# Designing a nanobody against a polyketide cyclase

The surface this nanobody covers on an Erwiniaceae polyketide cyclase includes nonpolar strand residues, several loops and a helix bearing histidine and acidic side chains. Every complex here is a computer model, and every binding outcome is predicted from those models rather than measured.

Target sequence: MLPSHVVTQTIARNWVDLYETIWKPTFFPRWAAGLSQSEMSPQGERWKTSGPAGEVLIRFTDHNPYGIMDHYVDSGLGKEVYVPMRIIANEQGAQVMITLFCDSLTSEAHFAEDIAAVERDLQTLNQLMTG

Starting nanobody: QVQLQESGGGLVEAGGSLRLSCLGSGLTSKLLDMGWFRQAPGKEREFVASISVDDGETNYADSVKGRFTISRDNAKNTVYLQMSSLKPEDTAVYYCAGRISWPFRVWGQGTQVTVSS

Here is the predicted structure of the unmutated complex.
Amino acid sequence: MLPSHVVTQTIARNWVDLYETIWKPTFFPRWAAGLSQSEMSPQGERWKTSGPAGEVLIRFTDHNPYGIMDHYVDSGLGKEVYVPMRIIANEQGAQVMITLFCDSLTSEAHFAEDIAAVERDLQTLNQLMTG
Amino acid sequence: QVQLQESGGGLVEAGGSLRLSCLGSGLTSKLLDMGWFRQAPGKEREFVASISVDDGETNYADSVKGRFTISRDNAKNTVYLQMSSLKPEDTAVYYCAGRISWPFRVWGQGTQVTVSS
């Protein structure tokens, strides 16, 4: 069982409206700087994009009524990293959550840097959706 | 892109030693952590050892502590796994792994280590 951290961001938009706006893989590059630095292009059941250090393949969750935006990131050899991402209702607004797992390869200091980067990406998403 | 290449695998008798090497190429300045995993036939891939590129902090799986040493040569972008007191249960394909930022991980193709009784 790995150490984990949930990054959360409130966004002042109805949660269904938010989900329907951001669920598609092609939207991720507009806010998720840590995940994608180029447009998403389909490749079978996965999507190809440029990550921070090269091409990656990402498998996304299909459109659903639950606000699930889980995705699986493959940087090579078919070894996926699970990225849980959810949108839930918070009264008239929404709460977006991303869970990070600290695997044995990752130092404690680098895990803290990962958390901060995800926080910045969700702040970008909030600005994009409310500004 | 970052690419990782393992070398140094082979056949060795129980109690013997072997040194694995992992050479990084491409955008290696993006690597923050490097390490080794292994996968025995019919088993899940398991963590062996890791090293932080910045400060050299190391971690080891309990099953290899005291027998394996991970080290890094910054000048050559190479990580080593010195394996000593090898046991038949150490037989596996050994994979080099690197971490750029969450959630990105890069893997080598693997090198076979076989420890005979």

Numbering is sequential along each chain, with no antibody scheme. Each step swaps binder residues in the parent sequence, the best design so far.

## CDR3 and the edge of CDR2

Step 1. Does S101G give the target a stronger partner than the parent sequence?

Result: No, an equivalent one is predicted. This CDR3 serine only grazes target P52 and D114, and glycine still grazes D114, so the hydroxyl seems dispensable.

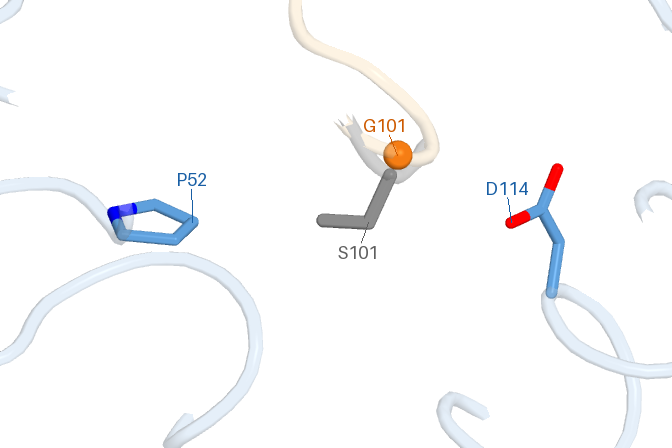
S101G near target P52 and D114, with the old side chain gray, the new one orange and target residues blue. The close-ups each come from a single predicted structure, whose polar contacts are dashed; some don't hold up in repeat predictions, and the text doesn't count them.

Step 2. Does D54S+W102Y make the binder less effective?

Result: No, it is predicted to be equally effective. Position 54 in CDR2 loses its hydrogen bond to target H110. In CDR3, tyrosine gives up tryptophan's packing against target I98, T99 and V118 but hydrogen-bonds to the backbone of Y82 and T99. The effects may offset each other.

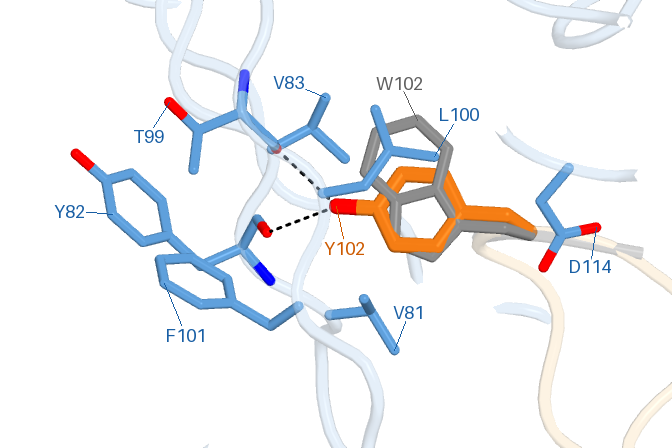
W102Y among target V83, T99, L100 and D114.

Step 3. What's the binding verdict on G98R?

Result: Indifferent, with no real change predicted. Like glycine, arginine at this CDR3 position only brushes target L105, and its charge finds no target partner.

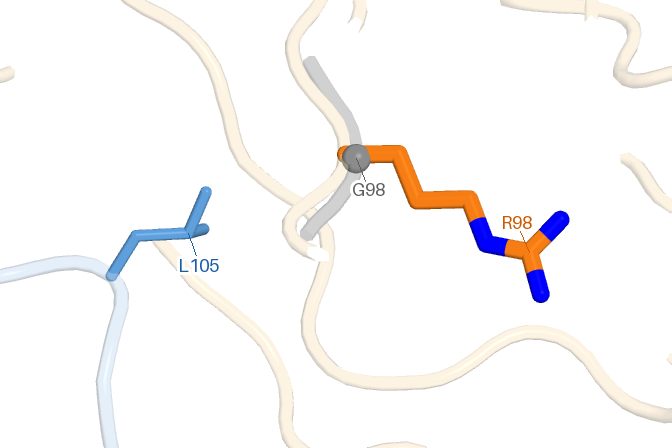
G98R beside target L105.

## Around the target's D103–S107 loop

Step 4. Does G35E give the target a stronger partner?

Result: No, a weaker one is predicted. The CDR1 glycine lies lightly against target L105, whereas glutamate grazes H110 in a shifted pose. The shift brings binder D33 near the like-charged target E113. A large, charged side chain may not fit here.

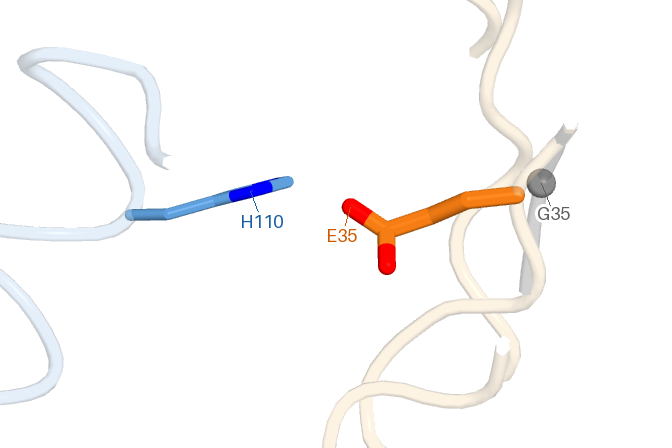
G35E near target H110, with the old binder laid onto the new pose.

Step 5. Does G98T make the binder less effective?

Result: No, predicted binding is about equal. Threonine also makes only glancing contact with target L105, so position 98 appears tolerant.

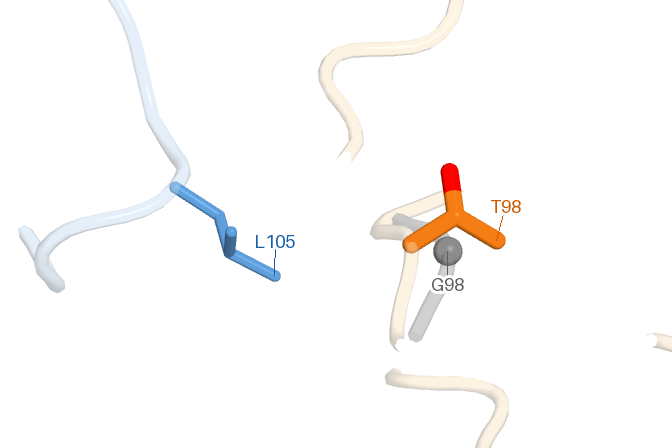
G98T beside target L105.

Step 6. What's the binding verdict on G35P+R105Y?

Result: Unfavorable, with much weaker binding predicted. Proline has no lasting target contact. In CDR3, tyrosine packs against target V81, D103 and L105 but loses arginine's salt bridge to D103 and the backbone hydrogen bond to S75. The lost charge, backbone strain from proline, or both could be responsible.

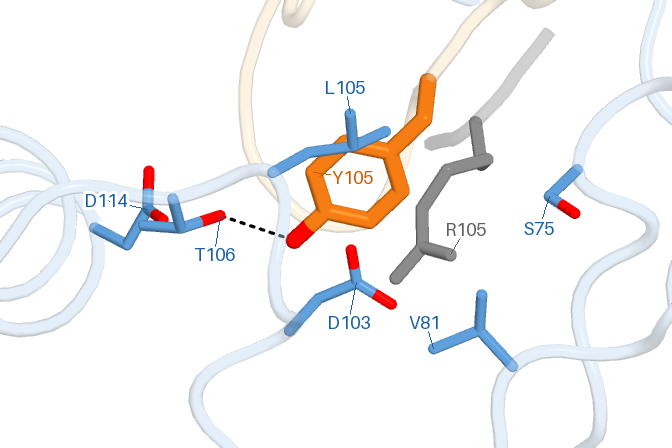
R105Y among target S75, V81, D103 and L105.

Step 7. Does N59H give the target a stronger partner?

Result: No, the models suggest an equivalent one. The CDR2 asparagine just reaches target S104, and histidine makes no consistent contact, so little seems at stake.

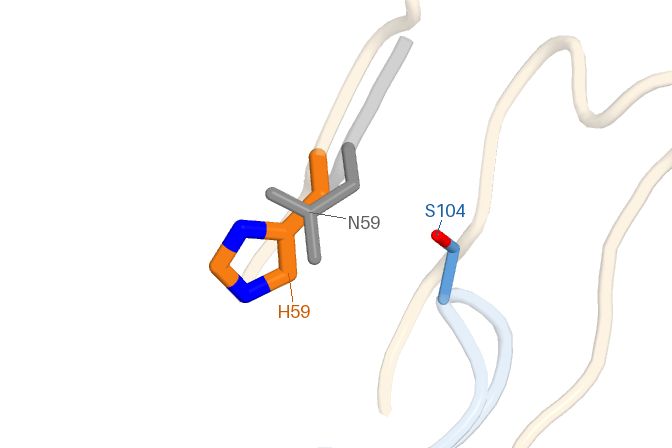
N59H near target S104.

## CDR3 and CDR2 at the strands and helix

Step 8. Does D54Y+F104M make the binder less effective?

Result: Yes, it is predicted to be less effective. Tyrosine loses the hydrogen bond to target H110. Methionine keeps phenylalanine's contacts with target L35, V56 and V73 but loses G34 and P52. A broad ring may fill this nonpolar patch better, though neither swap is tested alone.

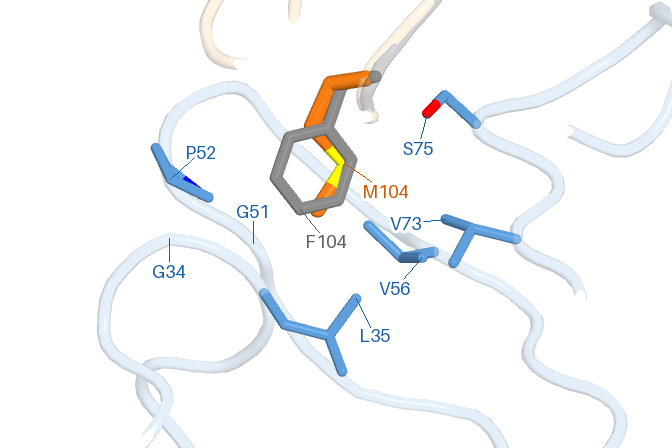
F104M among target G34, L35, P52, V56 and V73.

Step 9. What's the binding verdict on W102Y+R105K?

Result: Favorable, with stronger binding predicted. Tyrosine retains packing against target V83, L100, D114 and V118 and adds a hydrogen bond to the T99 backbone. Lysine preserves the salt bridge to target D103 while giving up S75 and L105, and binder W107 now hydrogen-bonds to S75. The smaller residues may fit better while keeping the aromatic ring and positive charge. The credit belongs to the pair, which enters the parent sequence.

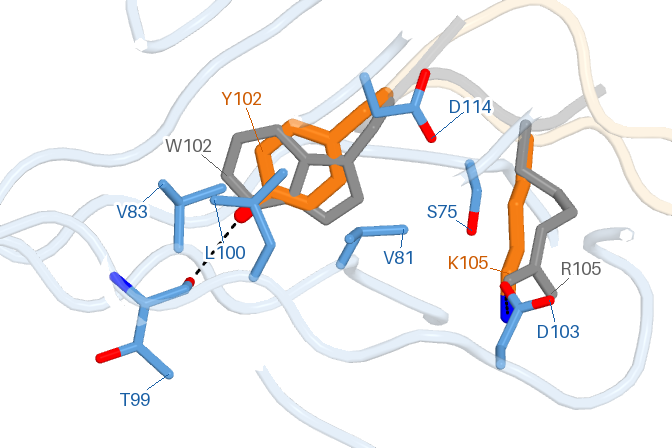
W102Y+R105K with target V83, T99, L100, D103 and D114.

Step 10. Does V53L give the target a stronger partner?

Result: Yes, a stronger one is predicted. Neither residue at this CDR2 position touches the target consistently, so contacts do not explain the gain. The swap is carried forward.

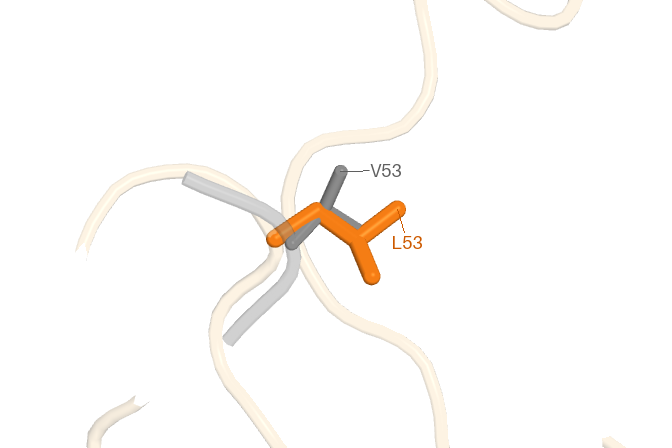
V53L, with no target residue close enough to be drawn.

Step 11. Does R99H make the binder less effective?

Result: No, it is predicted to be more effective. This CDR3 residue still packs against target L105 and T106. It loses a hydrogen bond to T106 and trades its salt bridge with target D114 for a hydrogen bond. Meanwhile, binder D33 gains a hydrogen bond to target S107, and binder K105 gains one to T106. Compact histidine may let its neighbors settle against the loop. R99H joins the parent sequence.

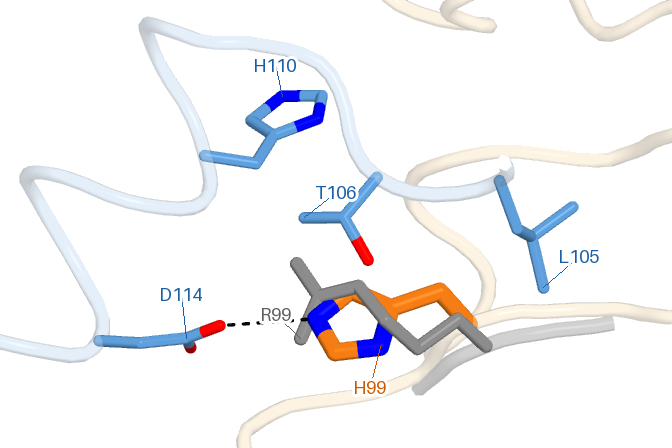
R99H with target L105, T106, H110 and D114.

Step 12. What's the binding verdict on S52W+A97G?

Result: Unfavorable, with far weaker binding predicted. In CDR2, where serine skims target S107 and H110, tryptophan presses against A109, H110 and E113. At the base of CDR3, glycine loses alanine's packing against target L105. The pose shifts, perhaps because of the added bulk, the lost support or both.

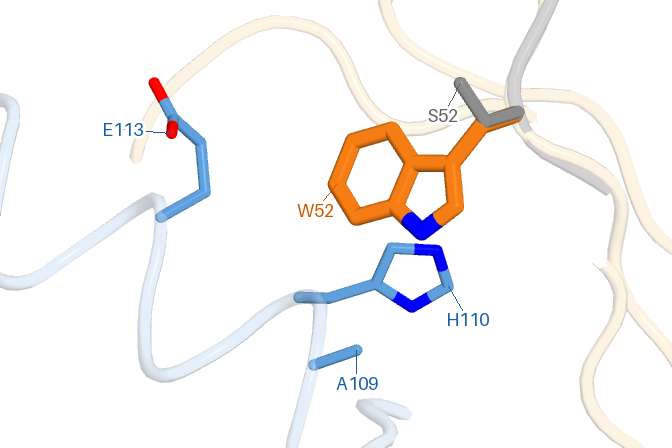
S52W against target A109, H110 and E113, with the old binder laid onto the new pose.

## CDR3 and CDR1

Step 13. Does P103L+K105D give the target a stronger partner?

Result: No, a weaker one is predicted. Leucine keeps proline's contacts with target V73, V81 and V83 and gains a backbone hydrogen bond to S75, but loses L35. Aspartate replaces the salt bridge to target D103 with a like-charge encounter and drops the hydrogen bond to T106. Repulsion is a plausible cause, though losing proline may also matter.

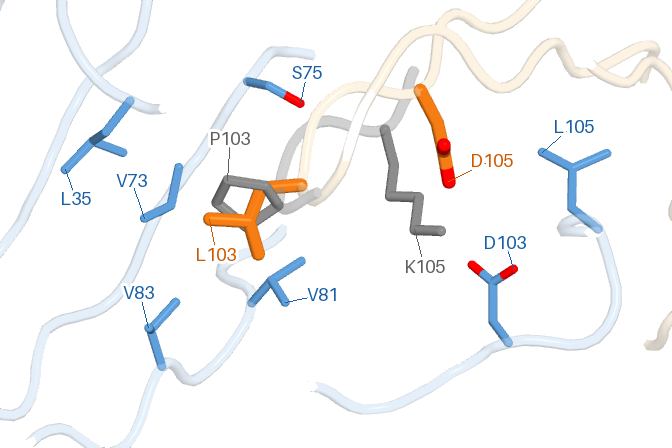
P103L+K105D with target L35, V73, V81, V83 and D103.

Step 14. Does D33S make the binder less effective?

Result: Yes, predicted binding is weaker. The CDR1 aspartate hydrogen-bonds to target S107 and H110 and packs against T106 and H110. Serine offers only a hydrogen bond to the target's L105 backbone, and is probably too short to link loop and helix.

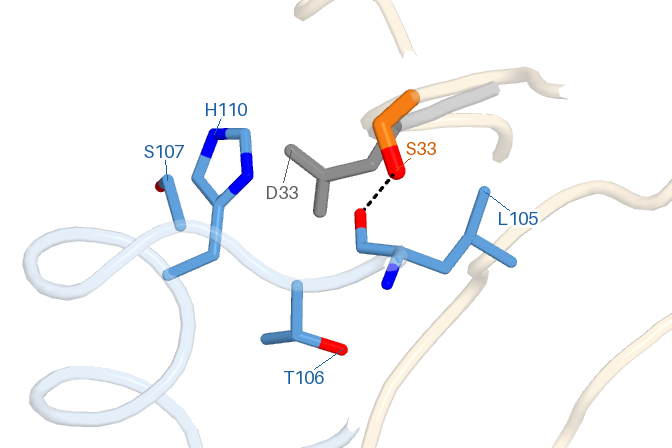
D33S with target L105, T106, S107 and H110.

Step 15. What's the binding verdict on P103F?

Result: Unfavorable, with weaker binding predicted. Phenylalanine keeps target L35, V73 and V83 and exchanges V81 for G34. Such similar contacts hardly explain the loss, but proline's rigidity may help shape the CDR3 tip.

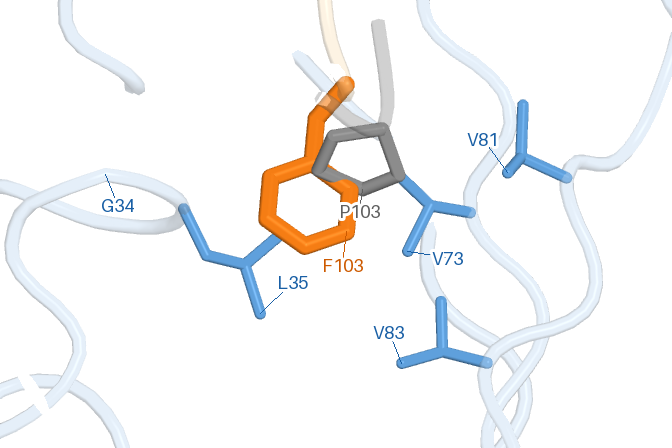
P103F among target G34, L35, V73, V81 and V83.

Step 16. Does H99L give the target a stronger partner?

Result: No, a far weaker one is predicted. Leucine still packs against target L105 and T106 but cannot hydrogen-bond to D114, and binder K105 loses its bond to T106. Arginine and histidine both engage D114, suggesting that this carboxylate needs a polar partner.

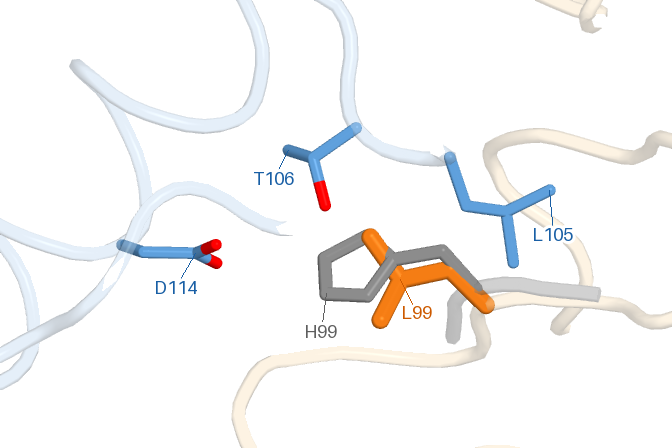
H99L with target L105, T106 and D114.

Step 17. Does L32N make the binder less effective?

Result: No, it is predicted to be equally effective. Both residues at this CDR1 position rest against target H110, so the contact seems not to require a nonpolar side chain. The parent sequence keeps leucine.

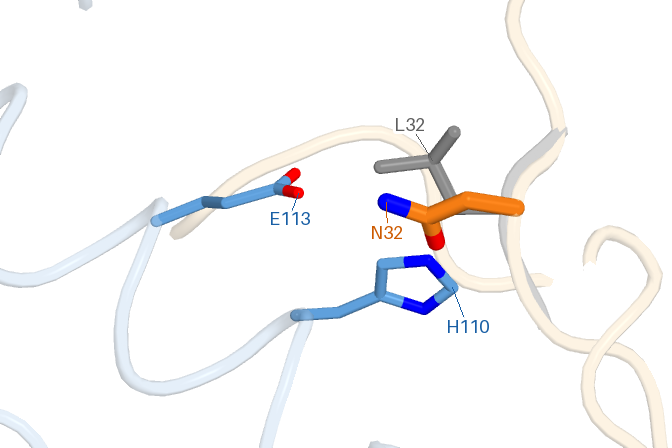
L32N near target H110 and E113.

## The whole interface

The best design combines V53L, R99H, W102Y and R105K. It is predicted to bind far better than the starting nanobody, with a confidently modeled interface.

Final sequence: QVQLQESGGGLVEAGGSLRLSCLGSGLTSKLLDMGWFRQAPGKEREFVASISLDDGETNYADSVKGRFTISRDNAKNTVYLQMSSLKPEDTAVYYCAGHISYPFKVWGQGTQVTVSS

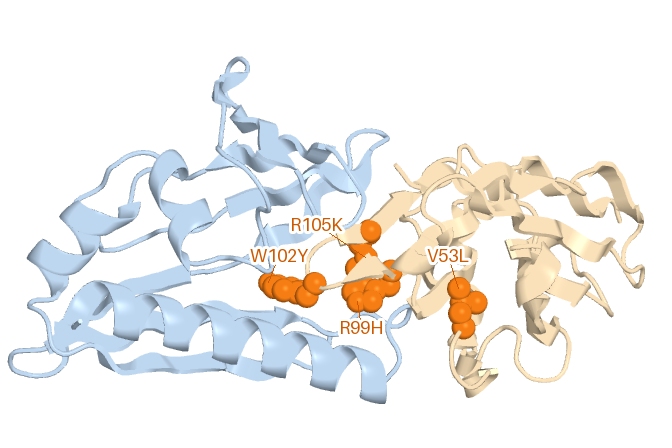
The final complex, with the target pale blue, the binder pale orange and side chains that differ from the start as orange spheres.

The predictions favor a CDR3 tip of aromatic Y102, rigid P103 and aromatic F104, covering the target's nonpolar L35, V56, V73, V83 and L100. The evidence for Y102 and F104 comes only from paired swaps. Around that core, they favor histidine at binder position 99 for target D114, a positive charge at 105 for target D103, and aspartate at 33 for target S107 and H110. Leucine is preferred to valine at binder position 53 for reasons that remain unclear, while 32, 59, 98 and 101 tolerate the swaps tried.

The predictions argue against leucine at binder position 99, serine at 33, phenylalanine at 103 and replacing G35. From paired swaps, they also caution against removing or reversing the charge at 105, and against combining bulk at 52 with glycine at 97.